# A minibinder for a PEP-utilising enzyme mobile domain

A lone arginine stands on a helix at this site, beside a glutamate and near a glycine-rich loop. The target is a PEP-utilising enzyme mobile domain-containing protein from the Patescibacteria group. All structures and binding changes here are computer predictions, untested in the lab.

Target sequence: MQFKGISACPGKASGLVCIINHTDQFAHCTEENIVLLNQVKPNAALAKKVKAILAVHGGVTSHAAIVARENNKPAIVGLSEEILWKIKNGDMVEVDAEKGIVRKID

Starting binder: SVEEAKRLMNEVLDKAVEAYRRGLLSDDRLYKEFDKTDERILKLNEEGDIEANAEGYIEIFEELKDFLEEYFRERQ

Each trial swaps binder residues in the template, the best design so far, and is compared with it.

## The first two helices

What do Leu13→Ala, Ser26→Gly and Asn45→Phe do? Leu13, on helix 1, packs against the target's Val60 and Arg69; loop residue Ser26 has no steady contact; Asn45, on helix 2, grazes the target's Ile6. The trio is predicted to improve binding greatly and becomes the template. Ala13 keeps Arg69, while Phe45 covers the target's Lys4, Gly5 and Ile6. A flat ring plausibly suits this strand, though no swap is isolated.

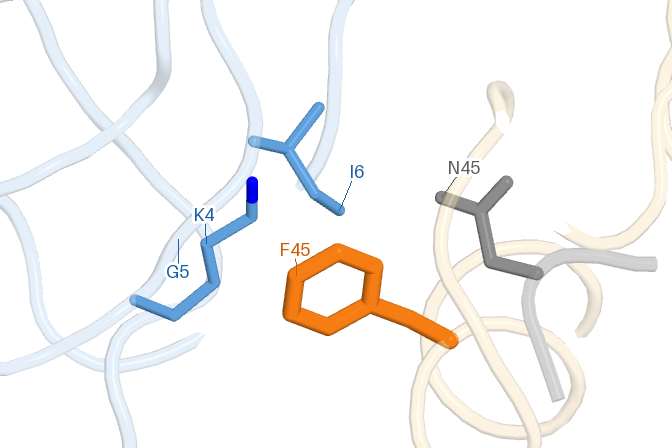
Asn45→Phe beside target Lys4, Gly5 and Ile6, with the old side chain gray, the new one orange and target residues blue. Dashes in these pictures mark polar contacts in a single prediction; the text goes by what most predictions agree on, which may be fewer bonds.

How do Ala13→Tyr, Ala16→Tyr and Leu42→Asn fare? The alanines touch the target's Arg69 and Ile66 respectively, and Leu42 meets its His57, Gly58 and Gly78. The swaps are predicted to impair binding severely. No reliable pose emerges, perhaps because the tyrosines crowd the target helix.

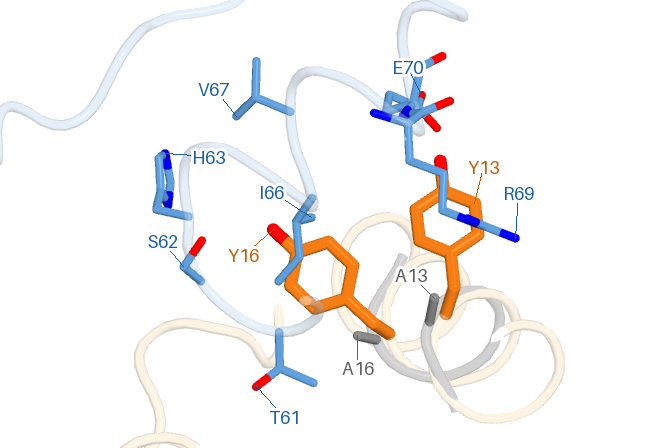
Ala13→Tyr and Ala16→Tyr, overlaid on the template's pose, near target Ile66 and Arg69.

## Around the glycine-rich loop

What about Ala13→Gln, Tyr20→Phe and Asp38→Gln? Ala13 touches the target's Arg69, and Tyr20 its Ile66, Val67 and Glu70. Asp38, on helix 2, hydrogen-bonds to target Thr61 and the backbone of Thr61 and Ser62. This set is predicted to impair binding. Gln13 gains hydrogen bonds, including to Arg69, but Phe20 retains only Ile66, and Gln38 bonds to the target's Gly59 backbone instead. The losses apparently outweigh the gains.

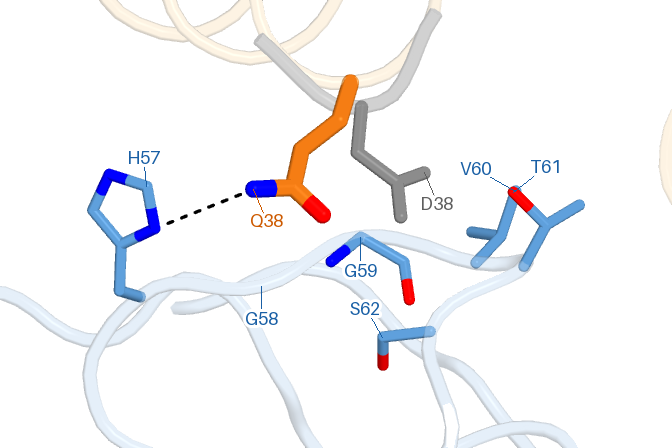
Asp38→Gln beside the target loop from His57 to Ser62.

Where do Phe34→Met, Leu42→Thr and Phe45→Tyr lead? On helix 2, Phe34 contacts the target's Thr61 and Ile66, Leu42 its His57, Gly58 and Gly78, and Phe45 its strand. Together they are predicted to impair binding sharply. Met34 loses Ile66 and a backbone hydrogen bond to Thr61, Thr42 hardly reaches the loop, and Tyr45 loses Lys4. Thinner packing may be responsible.

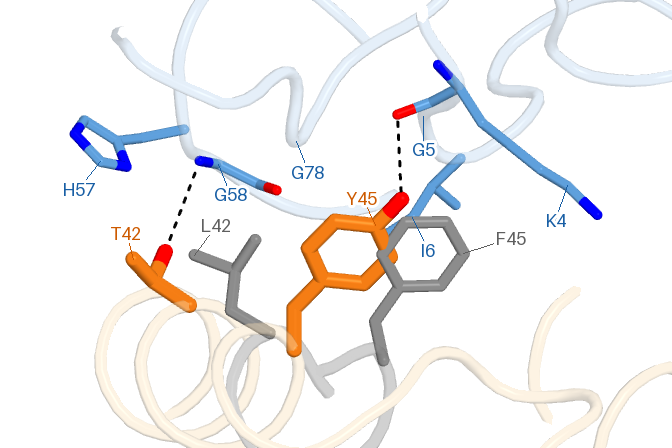
Phe45→Tyr and Leu42→Thr near target Lys4 to Ile6, His57, Gly58 and Gly78.

What happens with Asp38→Leu alone? The aspartate hydrogen-bonds into the target loop at Thr61 and Ser62. This single swap is predicted to impair binding drastically, and no dependable pose remains. Leucine is similar in size but cannot accept hydrogen bonds, so it probably leaves the loop's backbone NH groups unsatisfied.

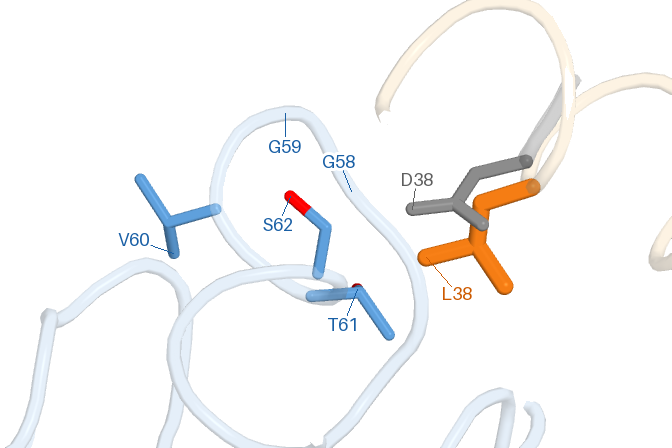
Asp38→Leu beside target Gly58 to Ser62.

## Across strand, loop and helix

How does the binder take Ser1→Asp, Ala13→Ile, Leu25→Asp and Phe45→Gln? Ser1 has no steady partner, while the others touch the target's Arg69, Ile66 and strand, respectively. The combination is predicted to impair binding heavily. The complex has no trustworthy arrangement, possibly because polar groups replace greasy ones at 25 and 45.

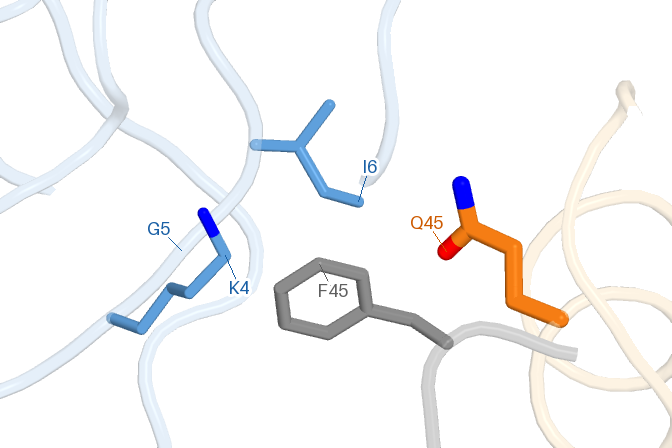
Phe45→Gln beside target Lys4, Gly5 and Ile6.

What follows from Arg21→Glu, Ile41→Leu and Phe45→Glu? Arg21, on helix 1, forms a salt bridge with the target's Glu70, Ile41 brushes its Ile6, and Phe45 covers its strand. These are predicted to impair binding greatly. The pose is uncertain, but Glu21 would face a like charge, and Glu45 lacks a ring to pack with.

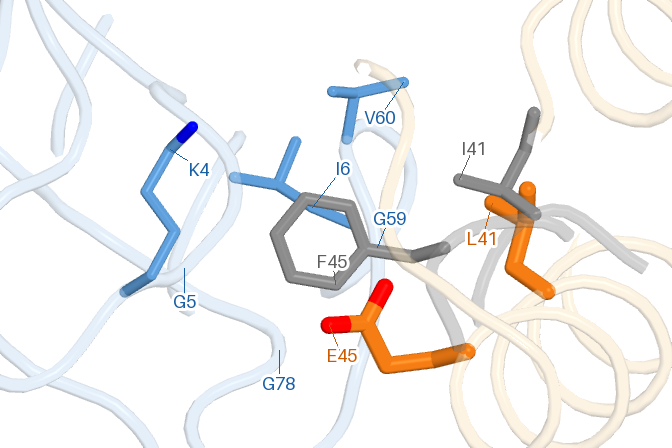
Phe45→Glu and Ile41→Leu near target Lys4 to Ile6, Gly59 and Val60.

And Arg21→His, Phe34→His, Asp38→Tyr and Phe45→Lys? The old residues meet the target's Glu70, Thr61 and Ile66, loop backbone, and strand, respectively. The change is predicted to impair binding severely, with no convincing pose. Tyrosine may not fit aspartate's niche, though any of these swaps could contribute.

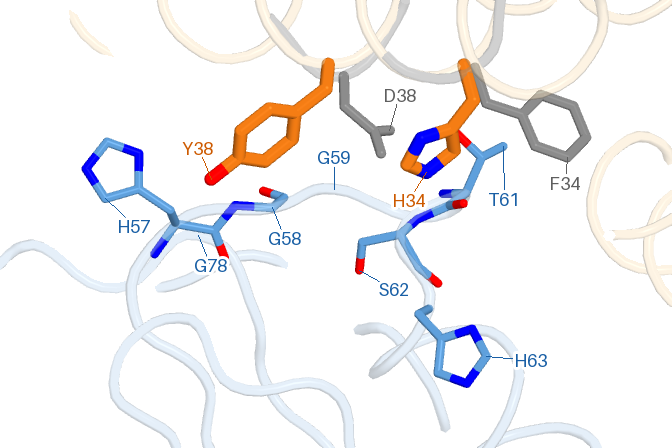
Asp38→Tyr and Phe34→His, overlaid on the template's pose, near target Gly59, Thr61, Ser62 and His63.

What comes of Asp14→Ala, Leu25→Ala and Asp38→Asn? Asp14 pairs with the target's Arg69, Leu25 rests on its Ile66, and Asp38 bonds to its loop. They are predicted to impair binding by a wide margin. Neither alanine keeps a steady contact, and Asn38 holds Thr61 but loses target Ser62. A neutral amide may suit backbone NH groups less well than a carboxylate, although the lost salt bridge and packing could matter as much.

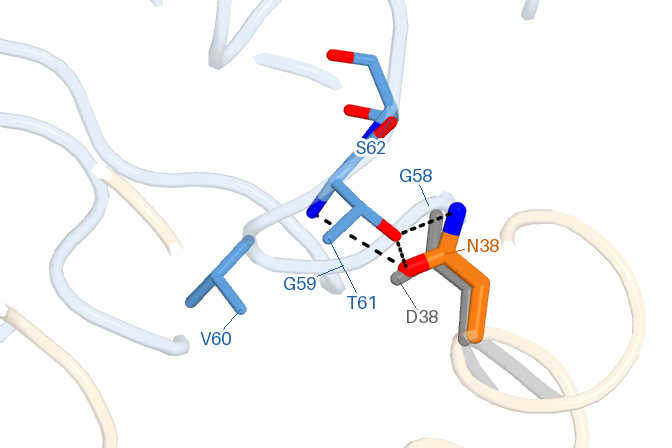
Asp38→Asn beside target Gly58 to Ser62.

What is the effect of Val17→Asp, Arg21→Pro and Phe45→Glu? Val17 packs against the target's Arg69 and Glu70, Arg21 pairs with Glu70, and Phe45 lies on the strand. The variant is predicted to impair binding badly. No pose is credible; Asp17 may repel Glu70, and proline could distort helix 1.

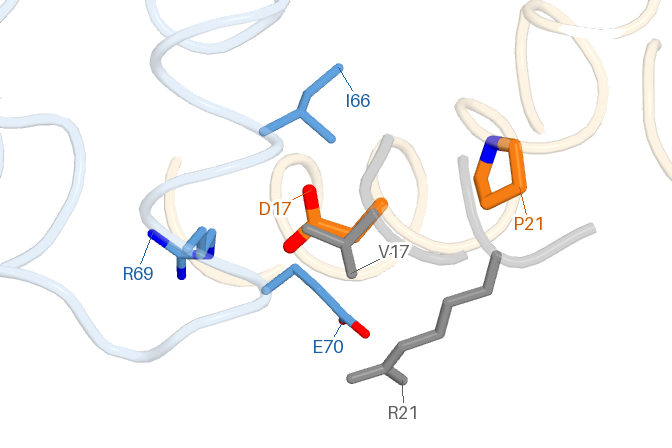
Val17→Asp and Arg21→Pro, overlaid on the template's pose, near target Ile66, Arg69 and Glu70.

## The third helix and other contacts

How do Val17→Ser, Leu42→Met, Phe61→His and Leu64→Ile compare? Val17 meets the target's Arg69 and Glu70, and Leu42 its His57, Gly58 and Gly78. On helix 3, Phe61 packs against target Val60 and Leu64 skims target Thr61. The swaps are predicted to impair binding. Ser17 hydrogen-bonds to Glu70, but Met42 loses Gly78, His61 scarcely reaches Val60 and Ile64 has no steady partner. Reduced nonpolar cover is a likely cause.

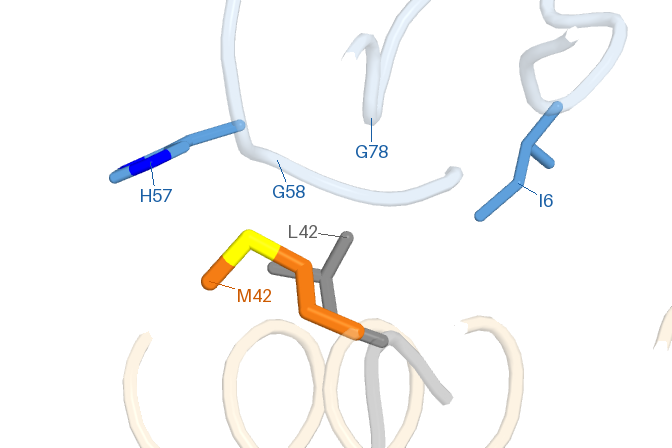
Leu42→Met near target Ile6, His57, Gly58 and Gly78.

What about Asp14→Glu, Leu25→Ser and Phe45→Trp? The originals contact the target's Arg69, Ile66 and strand, respectively. This trio is predicted to impair binding greatly. Glu14 and Trp45 keep their partners, but Ser25 loses Ile66, and binder Asp38 loses its bond to the target's Thr61 backbone. The larger ring or the missing leucine may shift the binder.

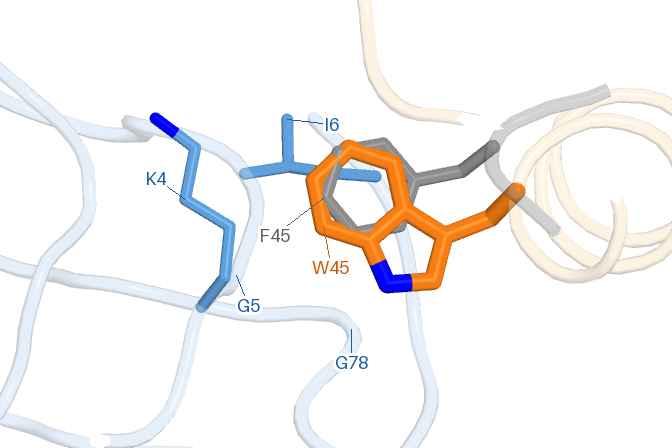
Phe45→Trp near target Lys4, Gly5, Ile6 and Gly78.

What do Ala13→Glu, Leu25→Phe and Leu64→His bring? Ala13 touches the target's Arg69, Leu25 its Ile66, and Leu64, just barely, its Thr61. They are predicted to impair binding steeply. Without a reliable pose, contacts cannot explain why.

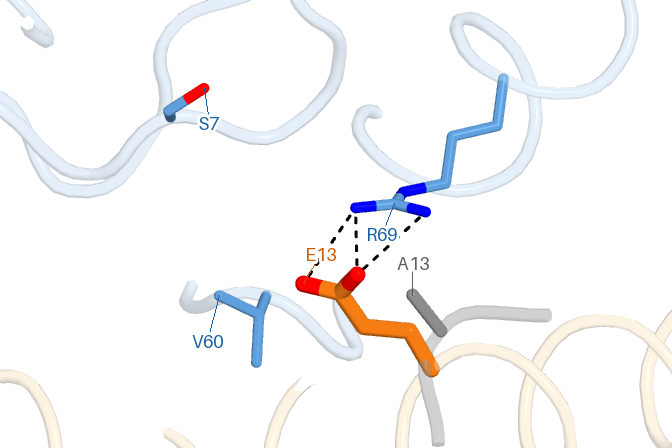
Ala13→Glu near target Ser7, Val60 and Arg69.

How do Leu42→Phe, Phe45→Glu and Asp49→Tyr turn out? Leu42 lies against the target's His57, Gly58 and Gly78, Phe45 covers its strand, and loop residue Asp49 forms a salt bridge with its Lys4. The set is predicted to impair binding heavily. Phe42 keeps only His57, Glu45 leaves the strand for Gly78, and Tyr49 touches Lys4 without pairing charges. The hold on the strand probably suffers.

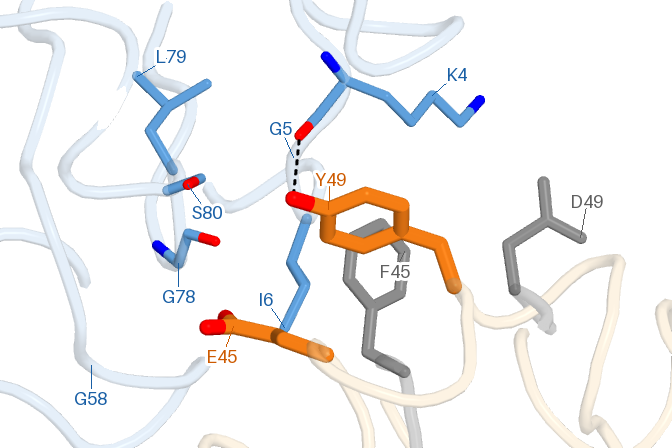
Phe45→Glu and Asp49→Tyr near target Lys4 to Ile6 and Gly78 to Ser80.

What does Tyr31→Gln do alone? Tyr31, on helix 2, has no steady target contact. The swap is predicted to improve binding and enters the template. Gln31 only grazes the target's His63, too little to explain the gain.

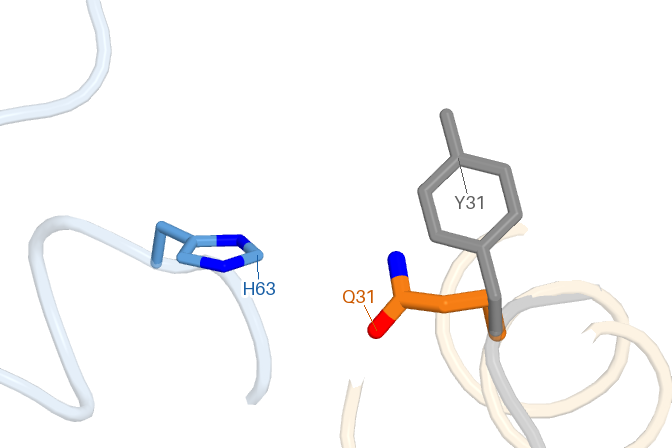
Tyr31→Gln beside target His63.

What results from Ile41→Leu, Ala52→Glu, Ala54→Pro and Leu64→Ala? Ile41 brushes the target's Ile6 and Leu64 its Thr61; the alanines, just before and within helix 3, have no steady partners. The group is predicted to improve binding and is kept. Leu41 packs against the target's Ile6, Gly59 and Val60, while the other new residues make no lasting contact. Leucine's shape may fill this space better, but it shares the credit, having also appeared in the poorly faring variant with Glu21 and Glu45.

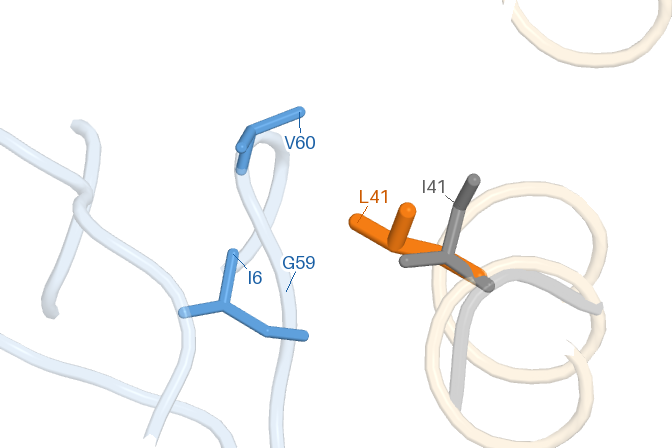
Ile41→Leu near target Ile6, Gly59 and Val60.

## The whole interface

The best design carries Leu13→Ala, Ser26→Gly, Tyr31→Gln, Ile41→Leu, Asn45→Phe, Ala52→Glu, Ala54→Pro and Leu64→Ala. It is predicted to bind far better than the start, with a confidently modelled interface.

Final binder: SVEEAKRLMNEVADKAVEAYRRGLLGDDRLQKEFDKTDERLLKLFEEGDIEENPEGYIEIFEEAKDFLEEYFRERQ

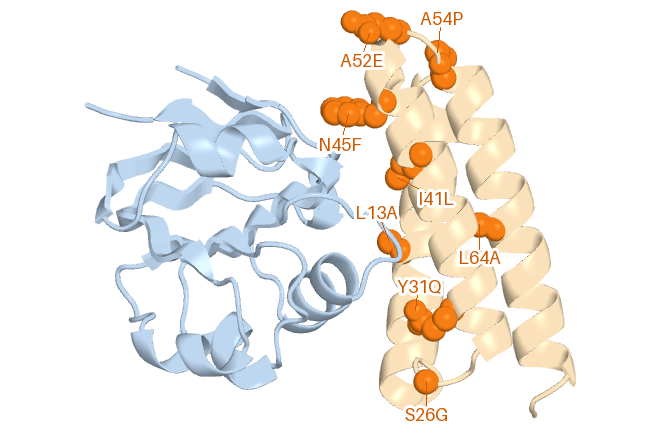
The final complex, with the target pale blue, the binder pale orange and side chains that differ from the start as orange spheres.

At the target's loop, the predictions favor binder Asp38, whose short carboxylate accepts backbone hydrogen bonds from Val60 to Ser62. They favor nonpolar residues around it: Met9, Phe34, Leu41, Leu42 and Phe61. At the target's strand, they favor binder Phe45, with Asp49 paired to target Lys4.

Along the target's helix, they favor small alanines at binder positions 13 and 16, packing from Val17, Tyr20 and Leu25, and opposite charges: Asp14 facing target Arg69, and Arg21 facing target Glu70.

They disfavor replacing Asp38, putting polar or charged residues at 45, stripping nonpolar cover, and placing acids opposite Glu70. Of these warnings, only leucine at 38 is tested alone; the rest are inferred from combined swaps.